The target is a PIN domain-containing protein from Hyphomonas.

Target sequence: MSIVLDIDVVVDGCRPDGGASYELMVRIASGKLKTYCSPELHADYGVALQGAVQRREVRLSSAKASQLLDSFSHFVTSVDIEMAHIAEIIAEAPDLVNVIATARSGKAEMIVTNRPDEVKAVLKSRTIKIVRPEDMI

Starting nanobody, numbered sequentially along the chain: QVQLVESGGGLVQAGGTLKLSCAASGSIFGIIALAWYRQAPGKQRELVASITSNGLTYYADSVKGRFTISKDNAENTLYLRMNSLKPEDTAVYYCKAVKGYYGDRADYWGQGTQVTVSS

Backbone model:
Amino acid sequence: MSIVLDIDVVVDGCRPDGGASYELMVRIASGKLKTYCSPELHADYGVALQGAVQRREVRLSSAKASQLLDSFSHFVTSVDIEMAHIAEIIAEAPDLVNVIATARSGKAEMIVTNRPDEVKAVLKSRTIKIVRPEDMI
Amino acid sequence: QVQLVESGGGLVQAGGTLKLSCAASGSIFGIIALAWYRQAPGKQRELVASITSNGLTYYADSVKGRFTISKDNAENTLYLRMNSLKPEDTAVYYCKAVKGYYGDRADYWGQGTQVTVSS
Repeated sequence: MSIVLDIDVVVDGCRPDGGASYELMVRIASGKLKTYCSPELHADYGVALQGAVQRREVRLSSAKASQLLDSFSHFVTSVDIEMAHIAEIIAEAPDLVNVIATARSGKAEMIVTNRPDEVKAVLKSRTIKIVRPEDMI
Repeated sequence: QVQLVESGGGLVQAGGTLKLSCAASGSIFGIIALAWYRQAPGKQRELVASITSNGLTYYADSVKGRFTISKDNAENTLYLRMNSLKPEDTAVYYCKAVKGYYGDRADYWGQGTQVTVSS
């Protein structure tokens, strides 16, 4: 079973009170879930998490947040994004471009997200399932 | 928090070239995408071209091959080079910035610059 995480799941997963998202991140770190990322998606995670730190939605220092994301990269498989997978996504949902492009390029079985209706509207795939973190734990 | 100021619009003959600029200022950290939209009289605003922070581009079919979107990160400026202009390209052109992700996402718009292509 192979997955890609939406940005909201990664940010919530960096909070001990992040519920299912936190527990999912622990499972990934234990090697129980094949998780794809890409250099571009990893950069999106970084920007989003630092924003959440600045807004005090995540109780970490900026440096600690960076350390968590660097360590997360050791538990995921990196995928190169193919340009053929992104054209219509850029137009419709620029904040989802790299999530969806990584999932398509890696042929992931699932995208895990807290906004499944928004992801479904953009993805338009019959083969990639869209699930909540609660469904994975 | 993000201010966008377009320039470079004007009157041009069909077949001509224009280069639009959009200067971004304010709280620009966290912009994930920049785009050009246009709105012709009596029509809905439509996406023309967009570029992500990591340089991925999209073009509407009506402008593909004629228009080029680019950005200068050092000057925080978005560009649209428009070649082989047609009367159908006549519109107000708007710069858009998308900042942040999911619940923190905010969209910012410029005031627009008029492009008029005469036959």

The structures and effects on binding described here come from prediction rather than experiment, and are best taken as plausible guesses.

The first round made G100R in the nanobody's CDR3, which was strongly disfavored by the calculation. The glycine had only grazed the target's D95, and with arginine the binder could not be placed reliably. Arginine might seem a natural partner for that aspartate, but the loop may need glycine's small size or backbone freedom. The starting sequence remained the working design.

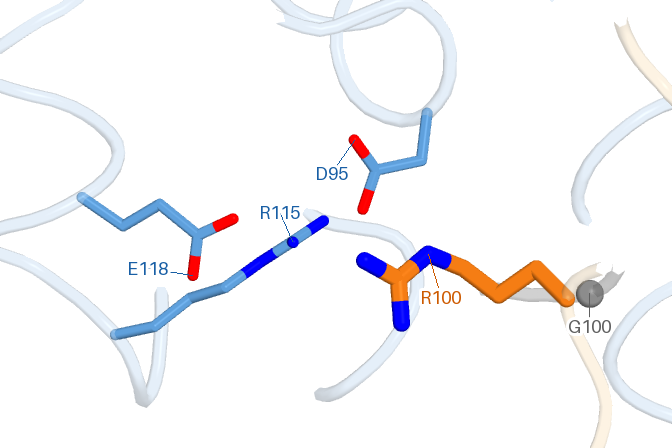
G100R laid onto the earlier pose near the target's D95, R115 and E118, with the old side chain gray, the new one orange and target residues blue. The close-ups each come from a single predicted structure, whose polar contacts are dashed; the text counts only contacts that most of the models share.

D104P, also in CDR3, came out far behind in the prediction. The aspartate had rested against the target's R55 and formed a salt bridge with it, whereas the variant had no trustworthy pose. Proline removes the charge and constrains the backbone, and either could have been responsible.

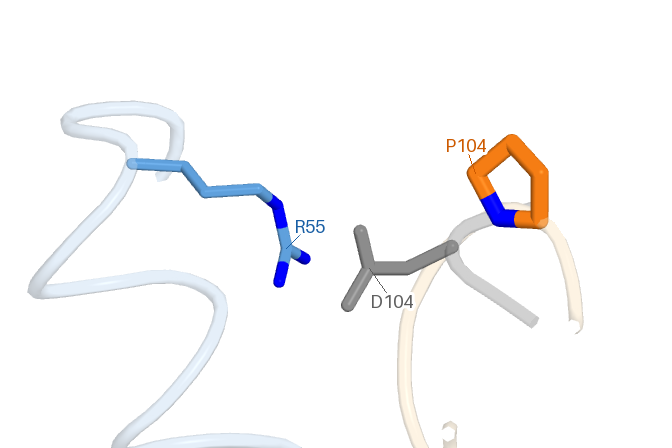
D104P laid onto the earlier pose, beside the target's R55.

The next round combined A33P in CDR1 with Y101V in CDR3, and the pair was much inferior by the score. The binder's A33 had sat against the target's P94, while its Y101 lay across I7, D44, V47, A48 and D95 and hydrogen-bonded to D44. No dependable complex emerged. Valine lacks the reach of tyrosine, but the proline could equally have disturbed CDR1.

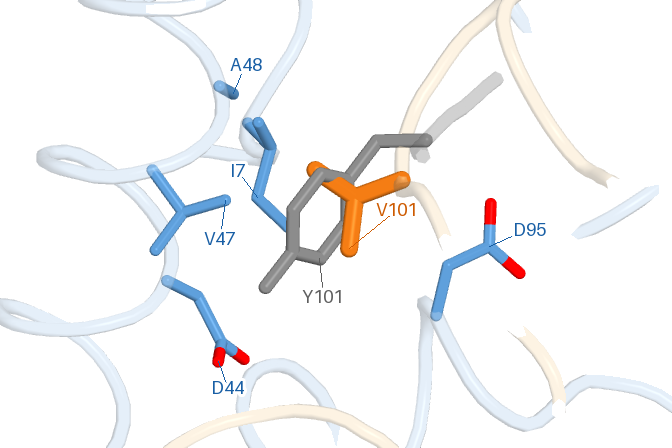
Y101V with the target's I7, D44, V47, A48 and D95.

Y58M in CDR2, together with Y101S, also fell far behind in the prediction. The binder's Y58 had covered A87, I90 and A91 on a target helix, so this variant gave up aromatic rings in separate parts of the interface. Its placement was uncertain, and the cost could not be divided between the mutations.

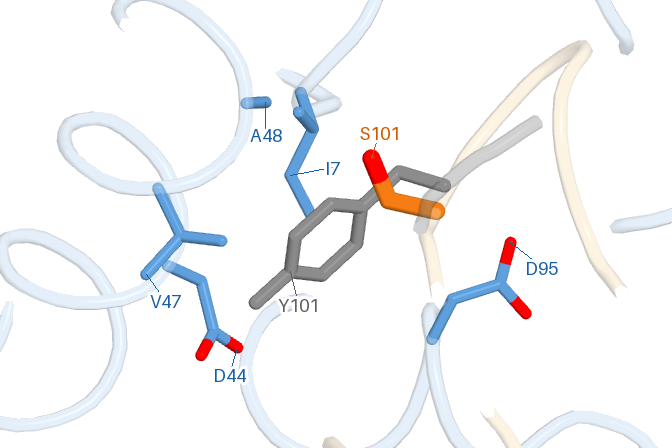
Y101S with the target's I7, D44, V47, A48 and D95.

Y58D on its own was favored by the calculation and became the working design. Where tyrosine had lain over the target's A87, I90 and A91, aspartate tucked against I86 and A87 and hydrogen-bonded to their backbone. These residues lie where a loop enters a helix, a place where exposed backbone NH groups typically welcome a carboxylate. The binder's framework also engaged more closely, with Y37 reaching the target's A91 and L47 reaching A87 and E88. The shorter side chain probably both capped the helix and let the nanobody settle against it.

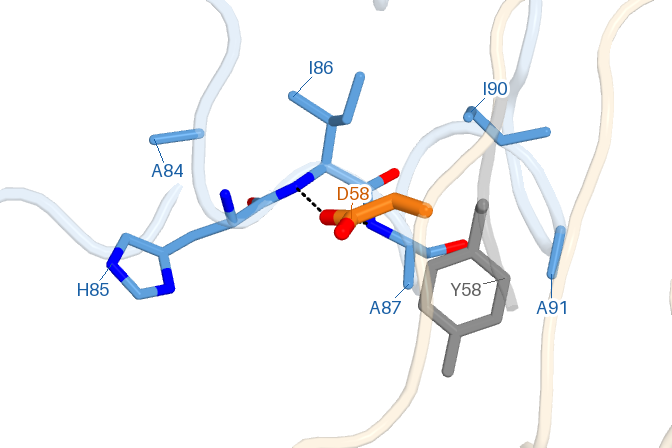
Y58D beside the target's A84, H85, I86, A87, I90 and A91.

K96L, at the base of CDR3, scored far below this new working design. The lysine had donated a hydrogen bond to the backbone of the target's A91 and formed a salt bridge with E92. Leucine can do neither, which plausibly explains why the model no longer found a convincing pose.

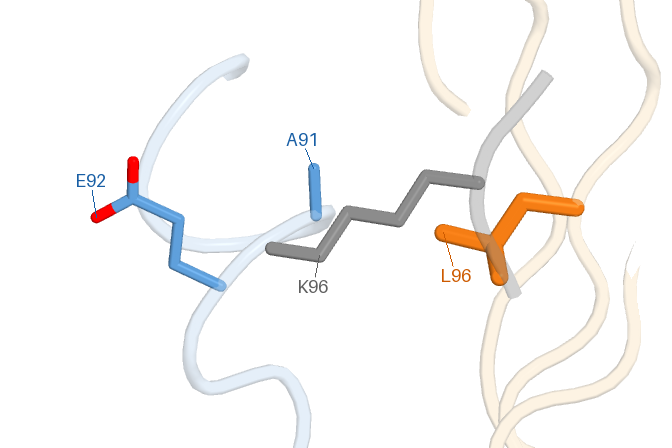
K96L with the target's A91 and E92.

The conservative CDR3 mutation Y101F was heavily disfavored. In the working design the tyrosine touched the target's I7, A48 and D95, and its hydrogen bond to D44 had already gone. Phenylalanine kept those contacts and added D44 and V47. Elsewhere, the binder's N54 met the target's E40 and its D58 met H85, but its L56 left M83. The binder's R105 traded a salt bridge with E118 for a backbone hydrogen bond to E92, also moving away from the like charge of R115. The losses may have mattered, but this mixed picture does not readily explain so large a drop.

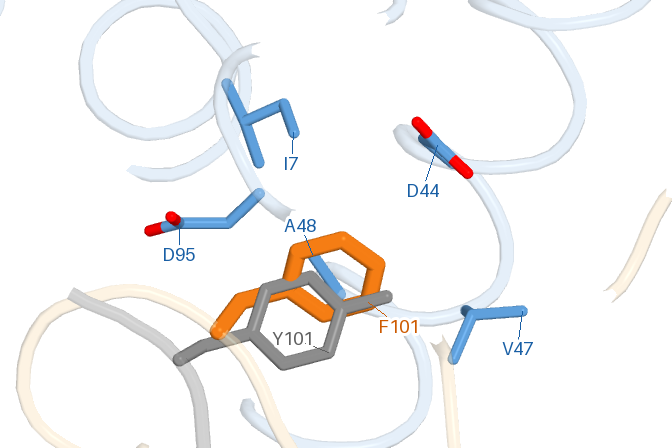
Y101F with the target's I7, D44, V47, A48 and D95.

S50R in CDR2 and Y102H in CDR3 together came out far behind, with no reliable pose. The binder's S50 had fitted against the target's I90 and A91 and hydrogen-bonded to the backbone of A87, in a space that probably could not hold arginine. Its Y102 had leaned on the target's D8 and R115, with a backbone hydrogen bond to D95. Histidine could in principle keep that bond, but its own effect was not separated out.

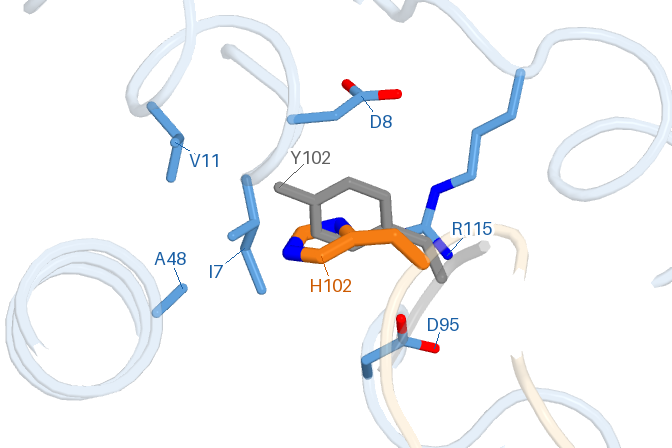
Y102H laid onto the earlier pose, among the target's I7, D8, V11, A48, D95 and R115.

The calculation strongly disfavored T52L in CDR2 paired with R105G in CDR3. The threonine had rested on the target's I90. The arginine had lain against A93 and formed salt bridges with D95 and E118, despite the nearby positive charge of R115. Glycine forfeits those links, a plausible reason why the complex became uncertain, although the larger leucine may have contributed.

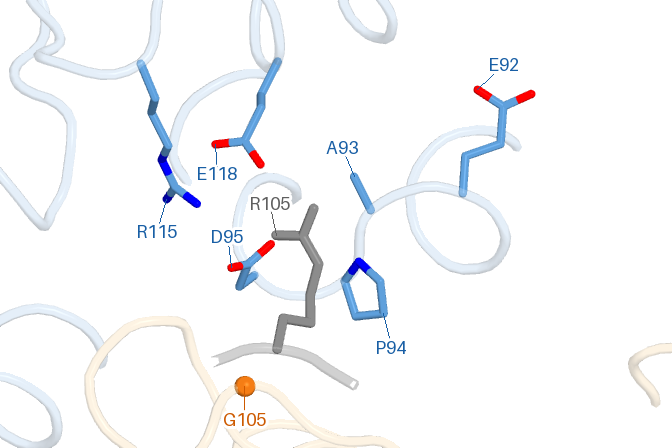
R105G with the target's E92, A93, P94, D95, R115 and E118.

I51H in CDR2 with R105N was likewise far inferior by the score and yielded no credible complex. The binder's I51 had scarcely met the target's I90, but this position usually helps pack the nanobody's own core, where histidine may fit poorly. Asparagine, meanwhile, is too short and neutral to reproduce the arginine's salt bridges. Either mutation could account for the result.

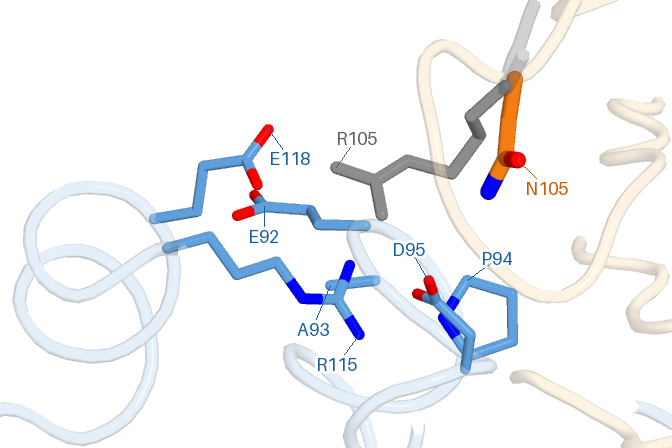
R105N with the target's E92, A93, P94, D95, R115 and E118.

K96D came out far behind in the prediction, again without a dependable pose. It replaced the binder's hydrogen-bond donor to the target's A91 backbone and put a negative charge where lysine had paired with E92. Since both a hydrophobic and an acidic replacement fared badly on their own, the long, positively charged side chain appeared to be what this site needed.

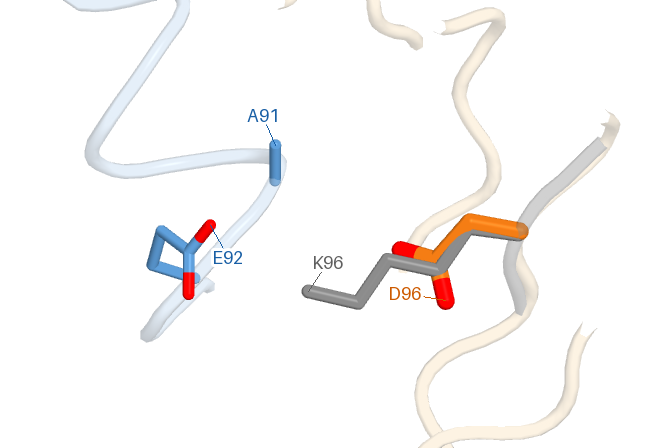
K96D laid onto the earlier pose, near the target's A91 and E92.

Two CDR2 mutations, N54E and T57S, proved superior by the score and joined Y58D in the working design. The binder's residue 54 had no persistent target contact as either asparagine or glutamate, and residue 57 only brushed the target's I90 as either threonine or serine. The contacts do not explain the gain, and neither mutation can be credited alone.

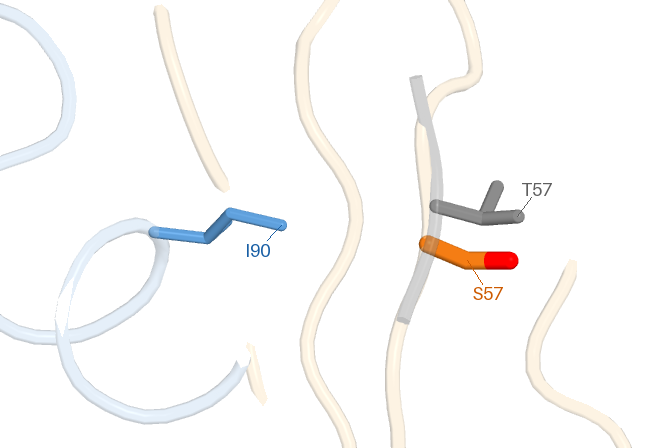
T57S near the target's I90.

T52F in CDR2 was disfavored by the calculation, though less severely than the earlier rejected variants. Threonine had touched only the target's I90, whereas phenylalanine extended to P94 and V97, and the binder's Y101 regained its hydrogen bond to the target's D44. The added contacts did not improve the prediction. The ring may have been too bulky for an easy fit against the helix.

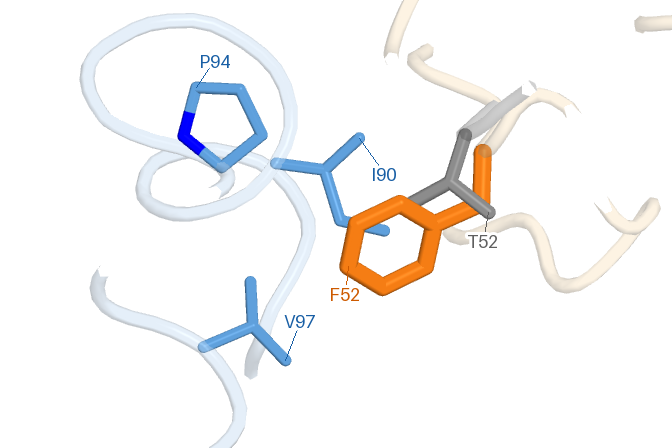
T52F with the target's I90, P94 and V97.

A33L in CDR1 with Y59H in CDR2 finished far behind the working design. The alanine had nestled against the target's I90 and P94, but leucine kept only P94, and histidine lost the tyrosine's faint contact with A87. The binder's A35 and Y37 both came off the target's A91, and Y37 lost its hydrogen bond to E92. The binder's I32 gained contact with the target's D95 and its Y101 bonded to D44, but its E54 now approached that same negative charge. The pattern suggested a nanobody tilted away from the helix.

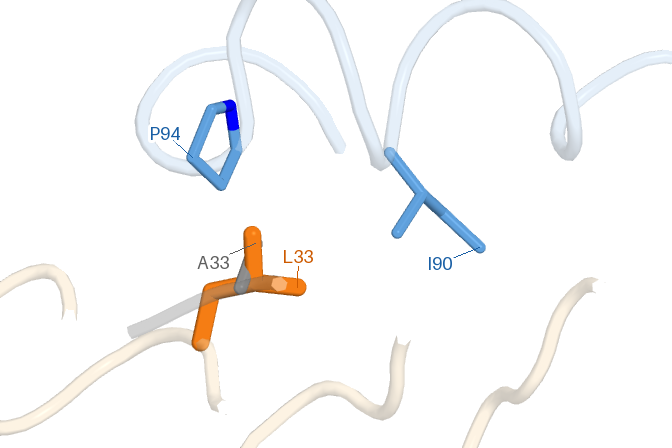
A33L, from the variant also carrying Y59H, with the target's I90 and P94.

A33L alone was also strongly disfavored, and this time no pose could be trusted. Leucine was therefore enough to cause a large predicted loss without the change at the binder's position 59. Alanine probably suited the spot against the target's I90 and P94 because there was room for little more than a methyl group.

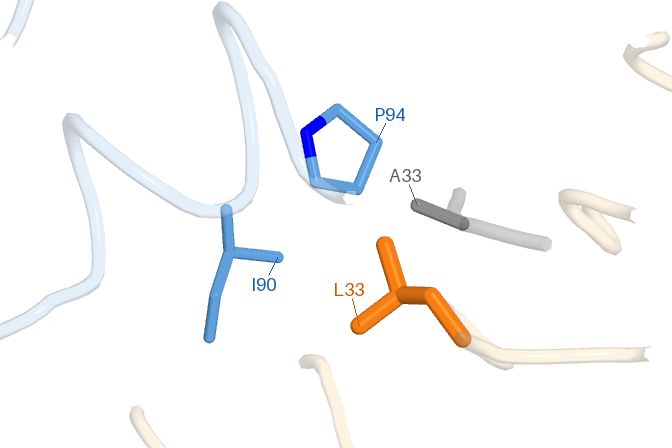
The single mutation A33L with the target's I90 and P94.

S50T and Y59L, both in CDR2, were much inferior by the score. Threonine kept the serine's contacts with the target's I90 and A91 but lost the hydrogen bond to the A87 backbone, and leucine made no lasting contact where tyrosine had skimmed A87. The binder's A33 left the target's I90, and its A35 and Y37 left A91. As with A33L and Y59H, the binder's I32 reached the target's D95, while Y101 bonded to D44 and E54 came unfavorably close to it. An extra methyl at position 50 could have wedged the surfaces apart, though Y59L may share the responsibility.

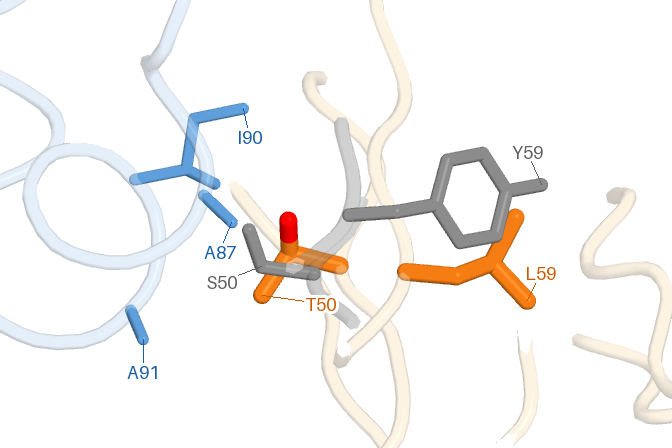
S50T and Y59L with the target's A87, I90 and A91.

I32D in CDR1 came out ahead in the prediction and was carried into the working design. Aspartate lay against the target's P94 just as isoleucine had, and the only contact gained elsewhere brought the binder's D107 near the target's E92, a pairing of like charges. Neither explains the improvement. One possibility is that this position was partly exposed to solvent and better suited to a polar residue.

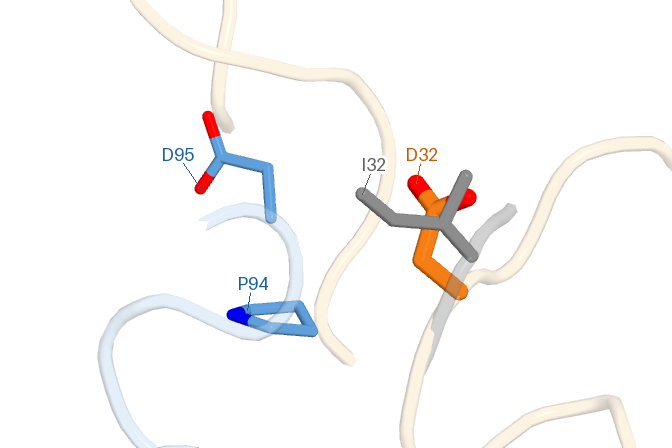
I32D beside the target's P94 and D95.

The CDR3 pair Y101A and R105L was strongly disfavored by the calculation. In the working design, the binder's Y101 now only grazed the target's D95, while its R105 retained the salt bridge with E118. The variant docked differently, with alanine against the target's C14 and L68 and leucine among M25, L68, F72 and F75. Losing a charged anchor while gaining a hydrophobic side chain may have drawn the loop to this greasier patch, though the mutations were not tested separately.

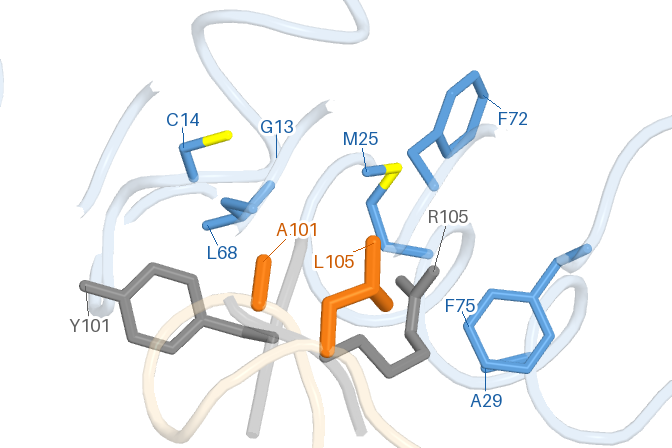
R105L and Y101A, with the old binder laid onto the new pose, near the target's G13, C14, M25, A29, L68, F72 and F75.

The best design overall carried I32D, N54E, T57S and Y58D. It was far superior to the starting nanobody by the score, and its interface was predicted with confidence.

Final sequence: QVQLVESGGGLVQAGGTLKLSCAASGSIFGIDALAWYRQAPGKQRELVASITSEGLSDYADSVKGRFTISKDNAENTLYLRMNSLKPEDTAVYYCKAVKGYYGDRADYWGQGTQVTVSS

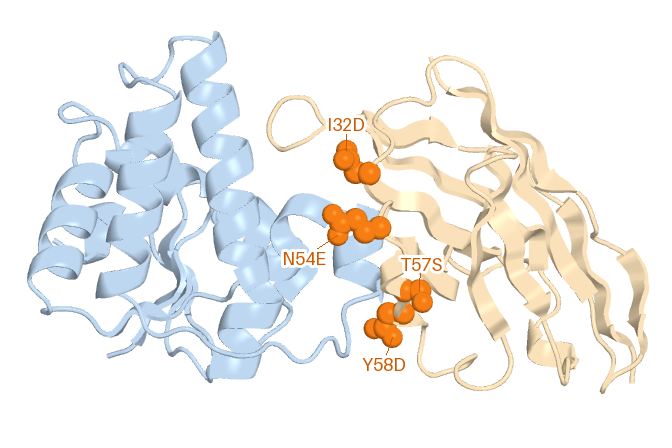
The final complex, with the target pale blue, the binder pale orange and the side chains that differ from the start shown as orange spheres.

For this target, the predictions favor a binder that lies closely along the stretch from M83 to D95. At the start of the helix, they favor a short acidic side chain like the binder's D58, which in the final model hydrogen-bonded to the backbone of H85, I86 and A87. The target's I90, A91 and P94 appear best met by compact residues, here A33, A35, S50, T52 and V98, with the serine also bonding to the A87 backbone. Larger binder residues flank these, with L56 on the target's M83 and I86, L47 on A87, E88 and A91, and Y37 on A91 and E92.

The calculations also favor positive partners for the target's acids, most clearly the binder's K96 for E92 and the A91 backbone, and probably R105 for E118, although that arginine was only changed in pairs. In CDR3 they support keeping G100 and Y101, and more tentatively Y102, which bonded through its backbone to the target's D95 and rested on R115. Acidic residues were accepted at the binder's peripheral positions 32 and 54, for reasons the contacts left open. The predictions argue against added bulk facing the helix, proline in place of D104, and removal of the positive anchors. Extra contacts alone were a poor guide, since phenylalanine at binder positions 52 and 101 touched more of the target and still came out behind.